# Reading the interface of a FabZ minibinder

The target surface covered by this binder includes an exposed strand, an adjoining helix, and loops rich in proline and aromatic residues. It belongs to a 3-hydroxyacyl-ACP dehydratase FabZ family protein from Micromonosporaceae. All structures and outcomes here are a model's predictions, and none comes from an experiment.

Target sequence: MLTTEAPEAPETRLPSPVRSTVQVGEPLAAAGGRVRTGTVMEISPTEPVFAGHYPDFPIFPGVCLIECARLSAEVTAPDGPGTLYLEAVESSRFGGPVRPGDRLSLVLTWTALETGWRTAVRIRSERGDVASIRLRLGREGRQ

Starting minibinder, 79 residues: QYFYFYLDLKKDDSLLLLMIKAFLDGNFEAFFEVLVERLGMSEEEARLAFFPLNFNGFDFDFSRDFEREFERARERYRR

The two are predicted to dock like this:
């Protein structure tokens, strides 16, 4: 039995460098028998990544969008034993830019796997489609 | 229509966070090192991943700058 989900010293994991918080969205109806969850993230103009990418032309990088998807998956994953970890990014497609202040809506469609979950994450903003990312999440601990 | 590589995080999802930290530090050598050393990509796979992970699908003329930085990182790594 692991301690609470609070991050603590035994796993010296880097804090997420994406500082914007995940807001859990309104409940979504299942689609095709699959659980769906939703989140909202407002990408703060103060996100640290913007200082280096790029001073006169800030663009939120694709690797940060993958992190947004991971953070959203972490807080909305269907319940189950053990701790979920990101095992793989199975695919990603980036369709549009994200700039400081943009509000992201993420919809996560979950598929149960033998030892974890797959989630297809669709990210949109006021500017349109942003990304489609498929994550495979593994589960640690005894099942 | 781009298909990303399969990113096997080797059961260590902190590797994603290290890639982002490299961006924060402007340290593309460190970013390249994660792709090749930690994720086990070939250099060609790392090259193909380097561009889209730096952009979120936005098609503008940073690609030449990123290719230059990728080549500098690769050269330093080979030392």
């Amino acid at each position: 039995m692991l301690t609470t989900e609070a991050p603590e010293a035994p796993e010296t994991r880097l804090p997420s460098p994406v500082r914007s918080t995940v807001q859990v969205g309104e409940p979504l109806a299942a689609a095709g028998g699959r659980v769906r969850t939703g989140t909202v993230m407002e990408i703060s103009p103060t996100e640290p990544v913007f200082a280096g990418h790029y001073p006169d032309f800030p663009i939120f990088p694709g690797v940060c969008l993958i992190e947004c998807a991971r953070l959203s998956a972490e807080v909305t994953a269907p319940d189950g034993p053990g701790t979920l970890y990101l095992e793989a990014v199975e695919s990603s497609r980036f369709g549009g830019p994200v700039r400081p202040g943009d509000r992201l809506s993420l919809v996560l469609t979950w598929t149960a796997l033998e030892t974890g979950w797959r989630t297809a994450v669709r990210i949109r903003s006021e500017r349109g489609d942003v990304a489609s990312i498929r994550l495979r999440l593994g589960r640690e601990g005894r099942q | 229509q781009y298909f990303y590589f399969y990113l096997d995080l080797k059961k260590d999802d902190s590797l994603l966070l290290l890639m982002i930290k490299a961006f924060l530090d402007g340290n593309f050598e460190a970013f390249f090192e994660v792709l090749v050393e930690r994720l086990g990509m070939s250099e060609e796979e790392a090259r193909l991943a380097f561009f889209p992970l730096n952009f979120n699908g936005f098609d503008f003329d940073f690609s030449r700058d990123f290719e230059r930085e990728f080549e500098r990182a690769r050269e330093r790594y080979r030392r």

Each design is made from the reference, meaning the best design so far, and compared with it. Mutations carry forward only when a design becomes the reference. Residues belong to the binder unless identified as the target's.

## The paired strand and the contacts around the target helix

Problem: How does Y4D+K11G+F60P compare with the starting design?

Solution: It ranks about the same. Tyr4 only grazes the target strand, whereas Asp4 hydrogen-bonds to target Ser91 and forms a salt bridge with target Arg93. Gly11 gives up the lysine's packing against target Tyr85, and position 60 has no lasting contact either way. These changes may offset one another or simply matter little.

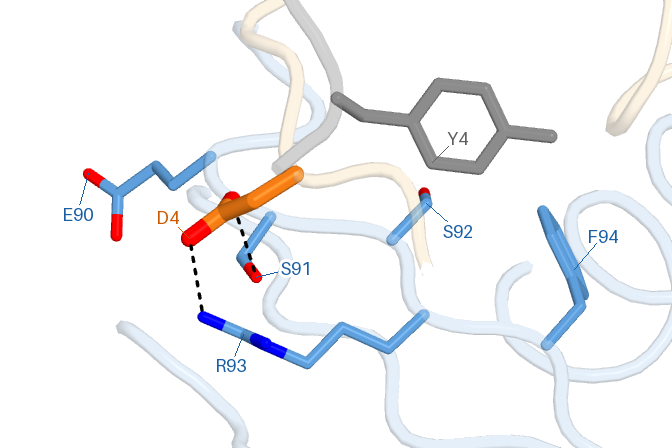
Y4D beside target Ser91, Ser92 and Arg93, with the old side chain gray, the new one orange and target residues blue. Only one of the repeated predictions is pictured each time, with dashes for its possible hydrogen bonds; the text counts only contacts that most of the models share.

Problem: What does D8L+L53H do?

Solution: The design ranks worse, and the model cannot place it reliably. Asp8 hardly meets the target, but Leu53 rests against target Val63 and makes backbone hydrogen bonds with target Gly62 and Val63. A polar histidine may suit that nonpolar contact poorly, although the two mutations are not separated.

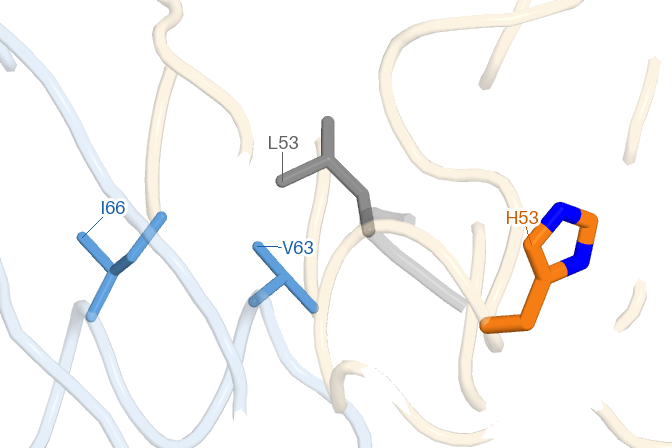
L53H laid onto the reference pose, near target Val63 and Ile66.

Problem: Does F23E+F60V change the ranking?

Solution: Not appreciably. Phe23 packs against target His53 and Val63, which Glu23 merely brushes, and position 60 still makes no stable contact. New packing elsewhere, including Phe70 against target Tyr54 and Phe57, may compensate for the lost ring.

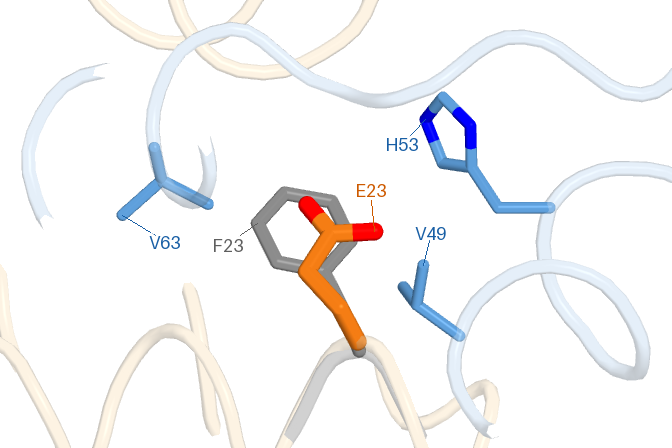
F23E with target Val49, His53 and Val63.

Problem: How does L17M+F23Y+L53F fare?

Solution: By the model, it is less likely to bind. In the reference, Leu17 lies against target Leu14 and Pro17, while Phe23 and Leu53 both meet target Val63. Enlarging two neighbors of that valine could crowd it, but the new pose is too uncertain to tell.

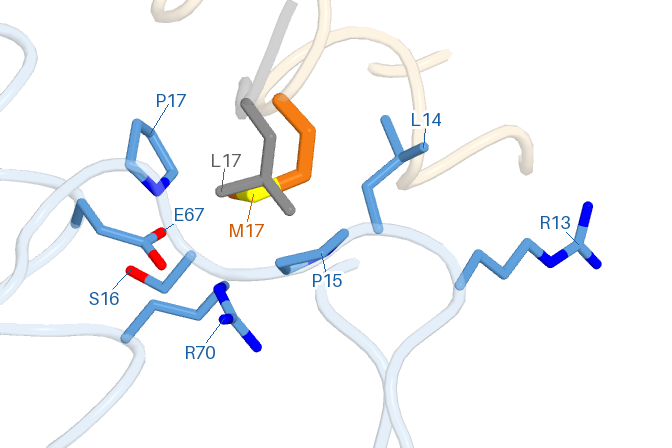
L17M near target Leu14, Pro17, Glu67 and Arg70.

Problem: What follows from Y2H+D13K+L53K?

Solution: This design ranks worse and has no dependable pose. Tyr2 is peripheral, Asp13 hydrogen-bonds to the backbone of target Leu86, and Leu53 covers target Val63. Lysine cannot accept a hydrogen bond as aspartate does, and at position 53 it brings charge to a nonpolar contact. Either could contribute.

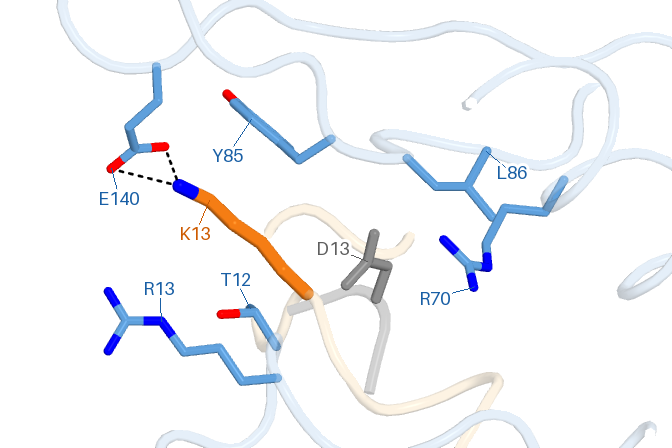
D13K near target Arg13, Arg70, Tyr85 and Leu86.

Problem: What does Y4D do alone?

Solution: The ranking stays about level. Asp4 again replaces a glancing tyrosine contact with a hydrogen bond to target Ser91 and a salt bridge to target Arg93. Surface polar contacts compete with water, which may explain the small return.

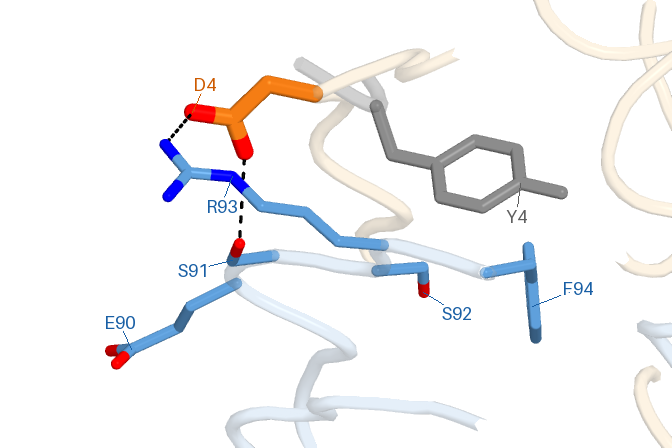
Y4D alongside target Ser91, Ser92 and Arg93.

Problem: And what about Y4F?

Solution: It also ranks about the same, so the starting design remains the reference. Phe4, lacking the tyrosine hydroxyl, settles against target Ser91. Position 4 appears to tolerate both aromatic and acidic side chains.

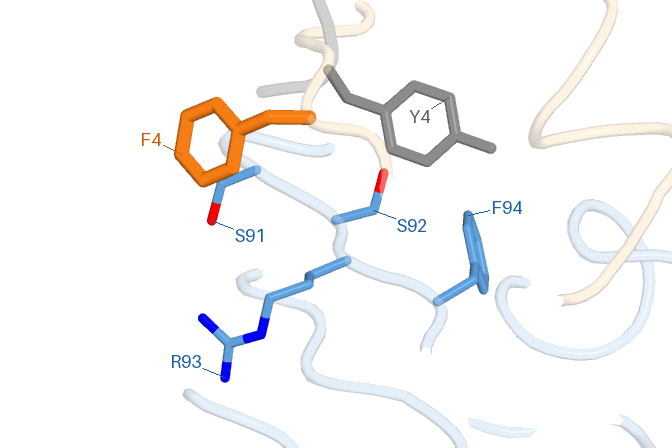
Y4F with target Ser91 through Phe94.

## The first helix and the surrounding loops

Problem: Where does D13E+L24W rank?

Solution: It ranks better and becomes the reference. Glu13 keeps the hydrogen bond to the backbone of target Leu86 and, being one carbon longer, reaches target Arg13 and Arg70 to form salt bridges. Trp24 retains the leucine's packing against target Pro17, Pro48 and Val49, while its backbone gains a hydrogen bond with target Gly52. Both charge pairing and a broader nonpolar surface are plausible contributors.

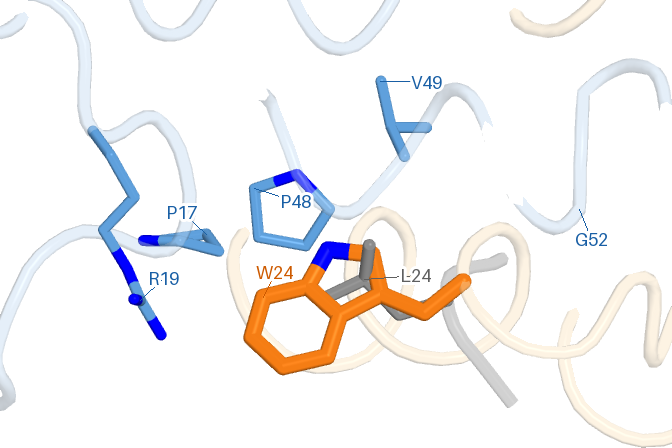
L24W among target Pro17, Pro48, Val49 and Gly52.

Problem: How does K21I+N54L compare with this reference?

Solution: It ranks far worse, with no trustworthy placement. In the reference, Lys21 leans on target Pro17, and Asn54 hydrogen-bonds to target His53 and Tyr54. Leucine is close to asparagine in size, but its side chain cannot hydrogen-bond, which may account for part of the drop.

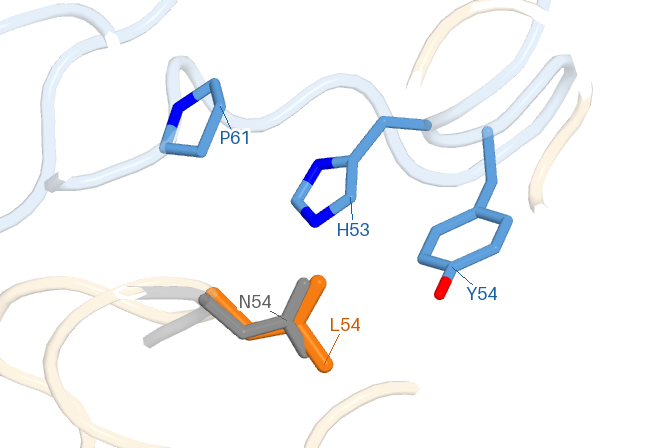
N54L beside target His53, Tyr54 and Pro61.

Problem: What is the effect of L17A?

Solution: The model finds this design more likely to bind, making it the new reference. Ala17 keeps contact with target Pro17 but lets go of target Leu14. Elsewhere, Met19, Phe28 and Asn56 gain packing against target Val63, Tyr54 and Phe94, respectively. The smaller side chain may let the whole binder seat more closely.

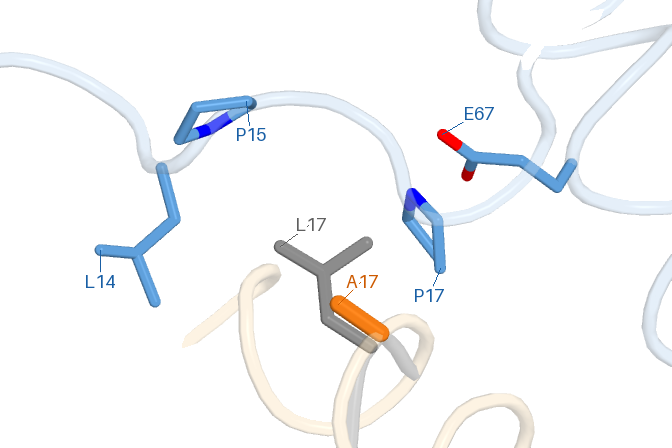
L17A near target Leu14, Pro15, Pro17 and Glu67.

## The amino-terminal strand and the central contacts

Problem: What is the effect of F5A?

Solution: The ranking hardly moves. Phe5 packs against target Ile66, Ser92 and Phe94, whereas Ala5 makes a backbone hydrogen bond to target Ser92. Distant contacts also rearrange: Phe70 gains target Tyr54 and Phe57, while Met19 loses target Val63. The ring at position 5 seems dispensable.

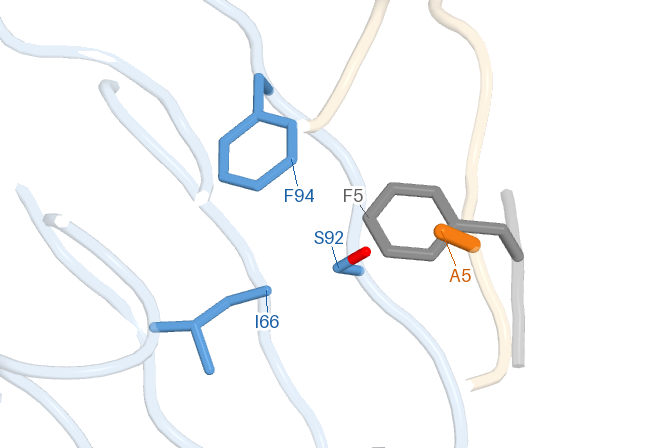
F5A with target Ile66, Ser92 and Phe94.

Problem: How does S14A+I20V+N54K fare?

Solution: It is far less likely to bind, by the model, and its pose is unresolved. Ser14 has no persistent contact, but Ile20 sits among target Pro17, Val63, Cys64 and Glu67. Valine may underfill that space, and Lys54 may fail to reproduce the asparagine's hydrogen bonds to target His53 and Tyr54.

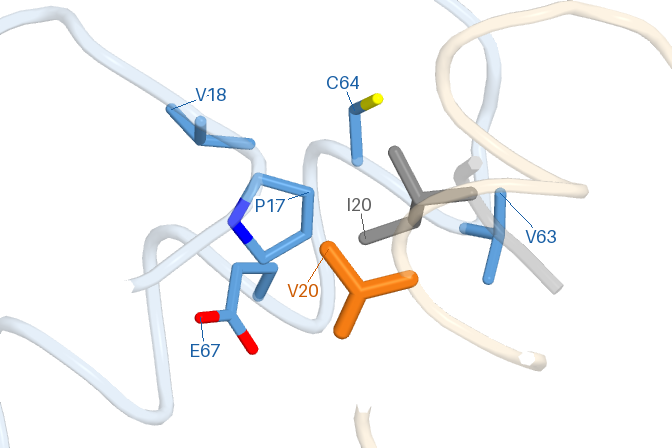
I20V laid onto the reference pose, among target Pro17, Val63, Cys64 and Glu67.

Problem: Does Q1N alter the ranking?

Solution: The design ranks about level with the reference. Both amides only skim target Phe94, as might be expected at a chain end. Phe58 loses its packing against target Ile59 without evident cost.

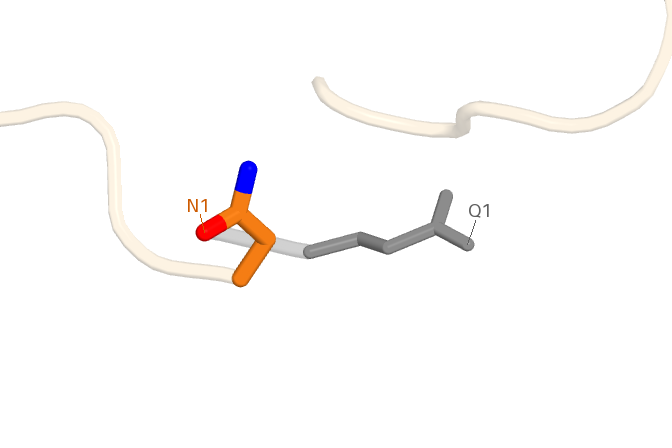
Q1N, with no target residue close enough to be drawn.

Problem: What happens with L7D+N54H?

Solution: The design ranks worse, and the binder shifts. Leu7 packs against target Val89 and pairs with its backbone, whereas Asp7 pairs with target Leu86. Leu9 and Glu13 lose their hydrogen bonds to that strand. His54 keeps a backbone hydrogen bond to target His53, but its side chain only packs against target His53 and Tyr54. The slipped strand and the missing amide bonds could both be costly.

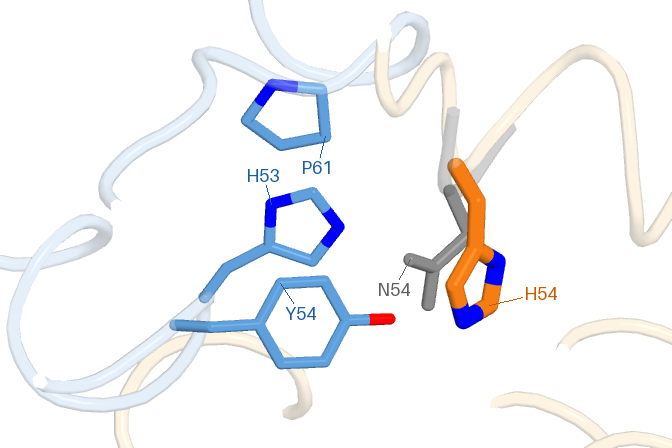
N54H beside target His53, Tyr54 and Pro61.

Problem: Where does I20P rank?

Solution: It ranks far worse, and the model finds no convincing pose. Ile20 projects from the first helix toward target Pro17, Val63, Cys64 and Glu67. Proline is shorter and lacks the backbone NH needed within a helix, so it probably disturbs both this packing and the helix itself.

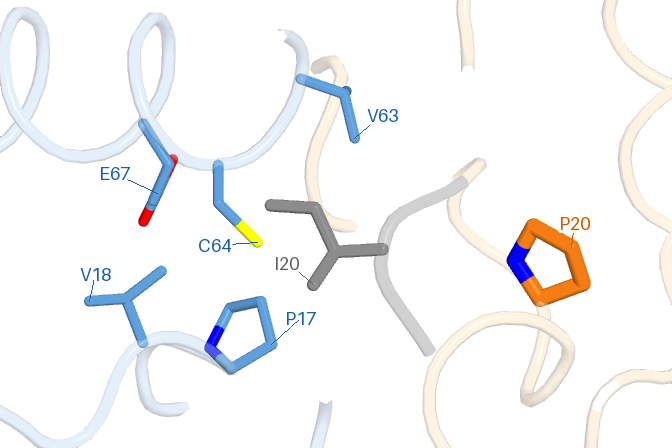
I20P laid onto the reference pose, near target Pro17, Val63, Cys64 and Glu67.

Problem: What does Q1R+M19F+N54S do?

Solution: Binding becomes far less likely, by the model, and the new contacts cannot be read reliably. Gln1 is marginal, while Met19 touches target Val63, where a rigid ring might fit poorly. Serine is polar but may be too short to reach target His53 and Tyr54 as Asn54 does.

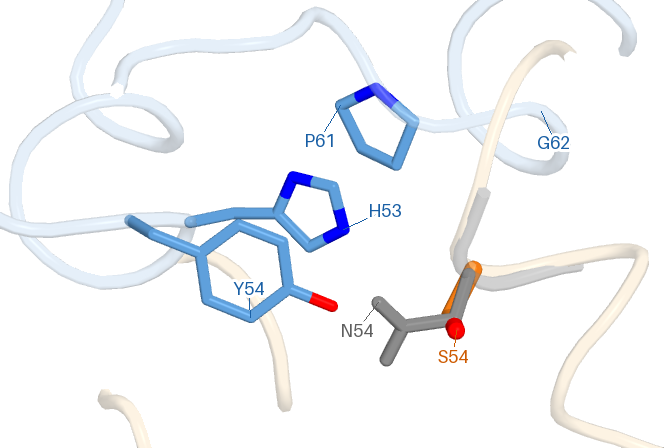
N54S with target His53, Tyr54, Pro61 and Gly62.

Problem: How does L7M+L16A+N56Y compare?

Solution: This design ranks far worse and lacks a credible placement. All three positions touch the target in the reference. Leu7 meets target Val89, and Leu16 meets target Ile66 and Glu67. Asn56 hydrogen-bonds to the backbone of target Phe60 while nestling among target Leu65, Phe94 and Pro97. A gap at position 16 or crowding at position 56 is plausible, but neither is isolated.

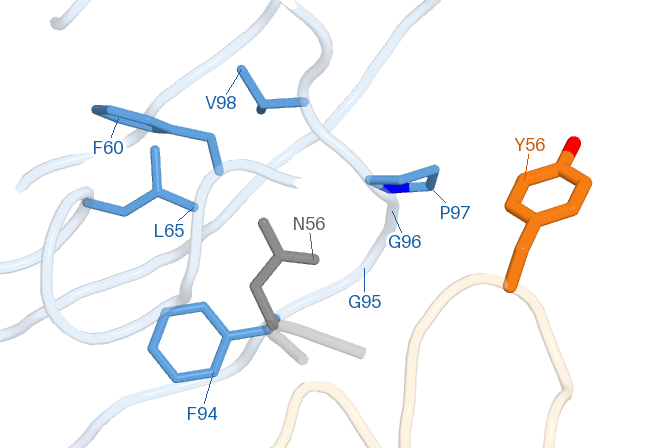
N56Y laid onto the reference pose, among target Phe60, Leu65, Phe94 and Pro97.

## The strand edge and the fourth helix

Problem: What follows from Q1N+Y4D+F5V?

Solution: It ranks better, and all three mutations carry forward. Asn1 makes no lasting contact. Where Tyr4 only packs against target Arg93, Asp4 adds a salt bridge to it and hydrogen bonds to target Ser91 and the backbone of target Ser92. Val5 trades the phenylalanine's packing for backbone pairing with target Ser92.

Valine favors strands and may help align this segment. Q1N and Y4D each change little alone, but Y4D was tried on an earlier reference and F5V has no separate test, so the credit stays with the combination.

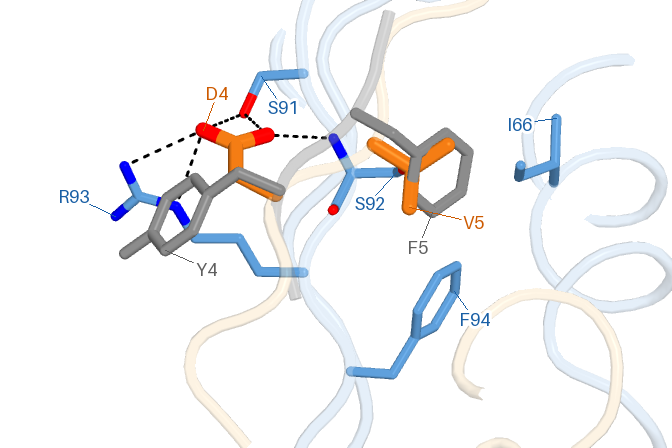
F5V and Y4D near target Ile66 and target Ser91 through Phe94.

Problem: How does Y6K+F66L fare?

Solution: By the model it is more likely to bind, and it becomes the reference. Lys6 lies against target Glu90 as Tyr6 does, while Leu66 retains little of the phenylalanine's contact with target Tyr54. A positive charge near the glutamate might help, but no salt bridge appears, and the contacts do not explain the gain.

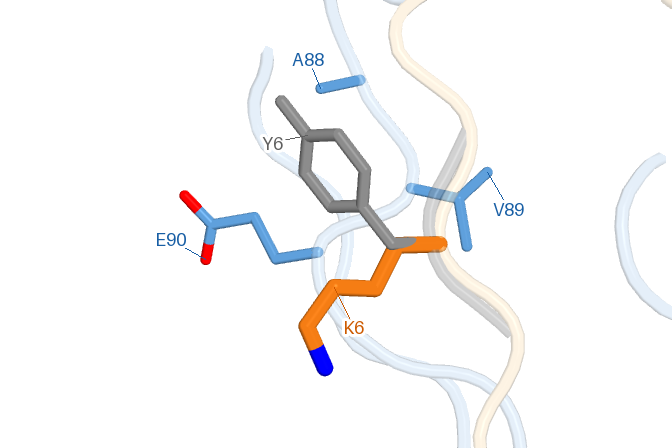
Y6K beside target Ala88, Val89 and Glu90.

## The whole interface

The best design overall carries Q1N+Y4D+F5V+Y6K+D13E+L17A+L24W+F66L. It ranks far better than the start, and the model is confident in its interface.

Final sequence: NYFDVKLDLKKDESLLALMIKAFWDGNFEAFFEVLVERLGMSEEEARLAFFPLNFNGFDFDFSRDLEREFERARERYRR

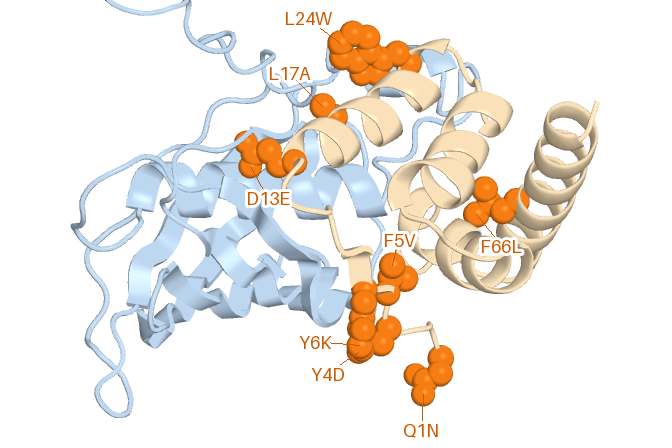
The final complex, with the target pale blue, the binder pale orange and side chains that differ from the start as orange spheres.

Along the target strand, the predictions favor backbone pairing from Val5, Leu7 and Leu9 to target Ser92, Val89 and Glu87. A nonpolar side chain suits position 7. Asp4 and Val5 belong to a favorable combination, though both positions tolerate other residues.

On the first helix, they favor a long acidic side chain at position 13 near target Arg13 and Arg70, together with a broad aromatic at position 24 against target Pro17, Pro48 and Val49. Aliphatic Leu16 and Ile20 cover the target helix. Position 17 does better small, the only gain traced to a single mutation.

Around the start of the target helix and its neighboring loops, they favor keeping aliphatic Leu53 and the compact amides Asn54 and Asn56, with Phe58 and Phe62 covering target Phe57 and Ile59. Every design that changes position 53, 54 or 56 ranks worse, although each also carries other mutations. The predictions therefore advise caution in replacing those residues or putting charge at position 7, and they argue directly against proline at position 20.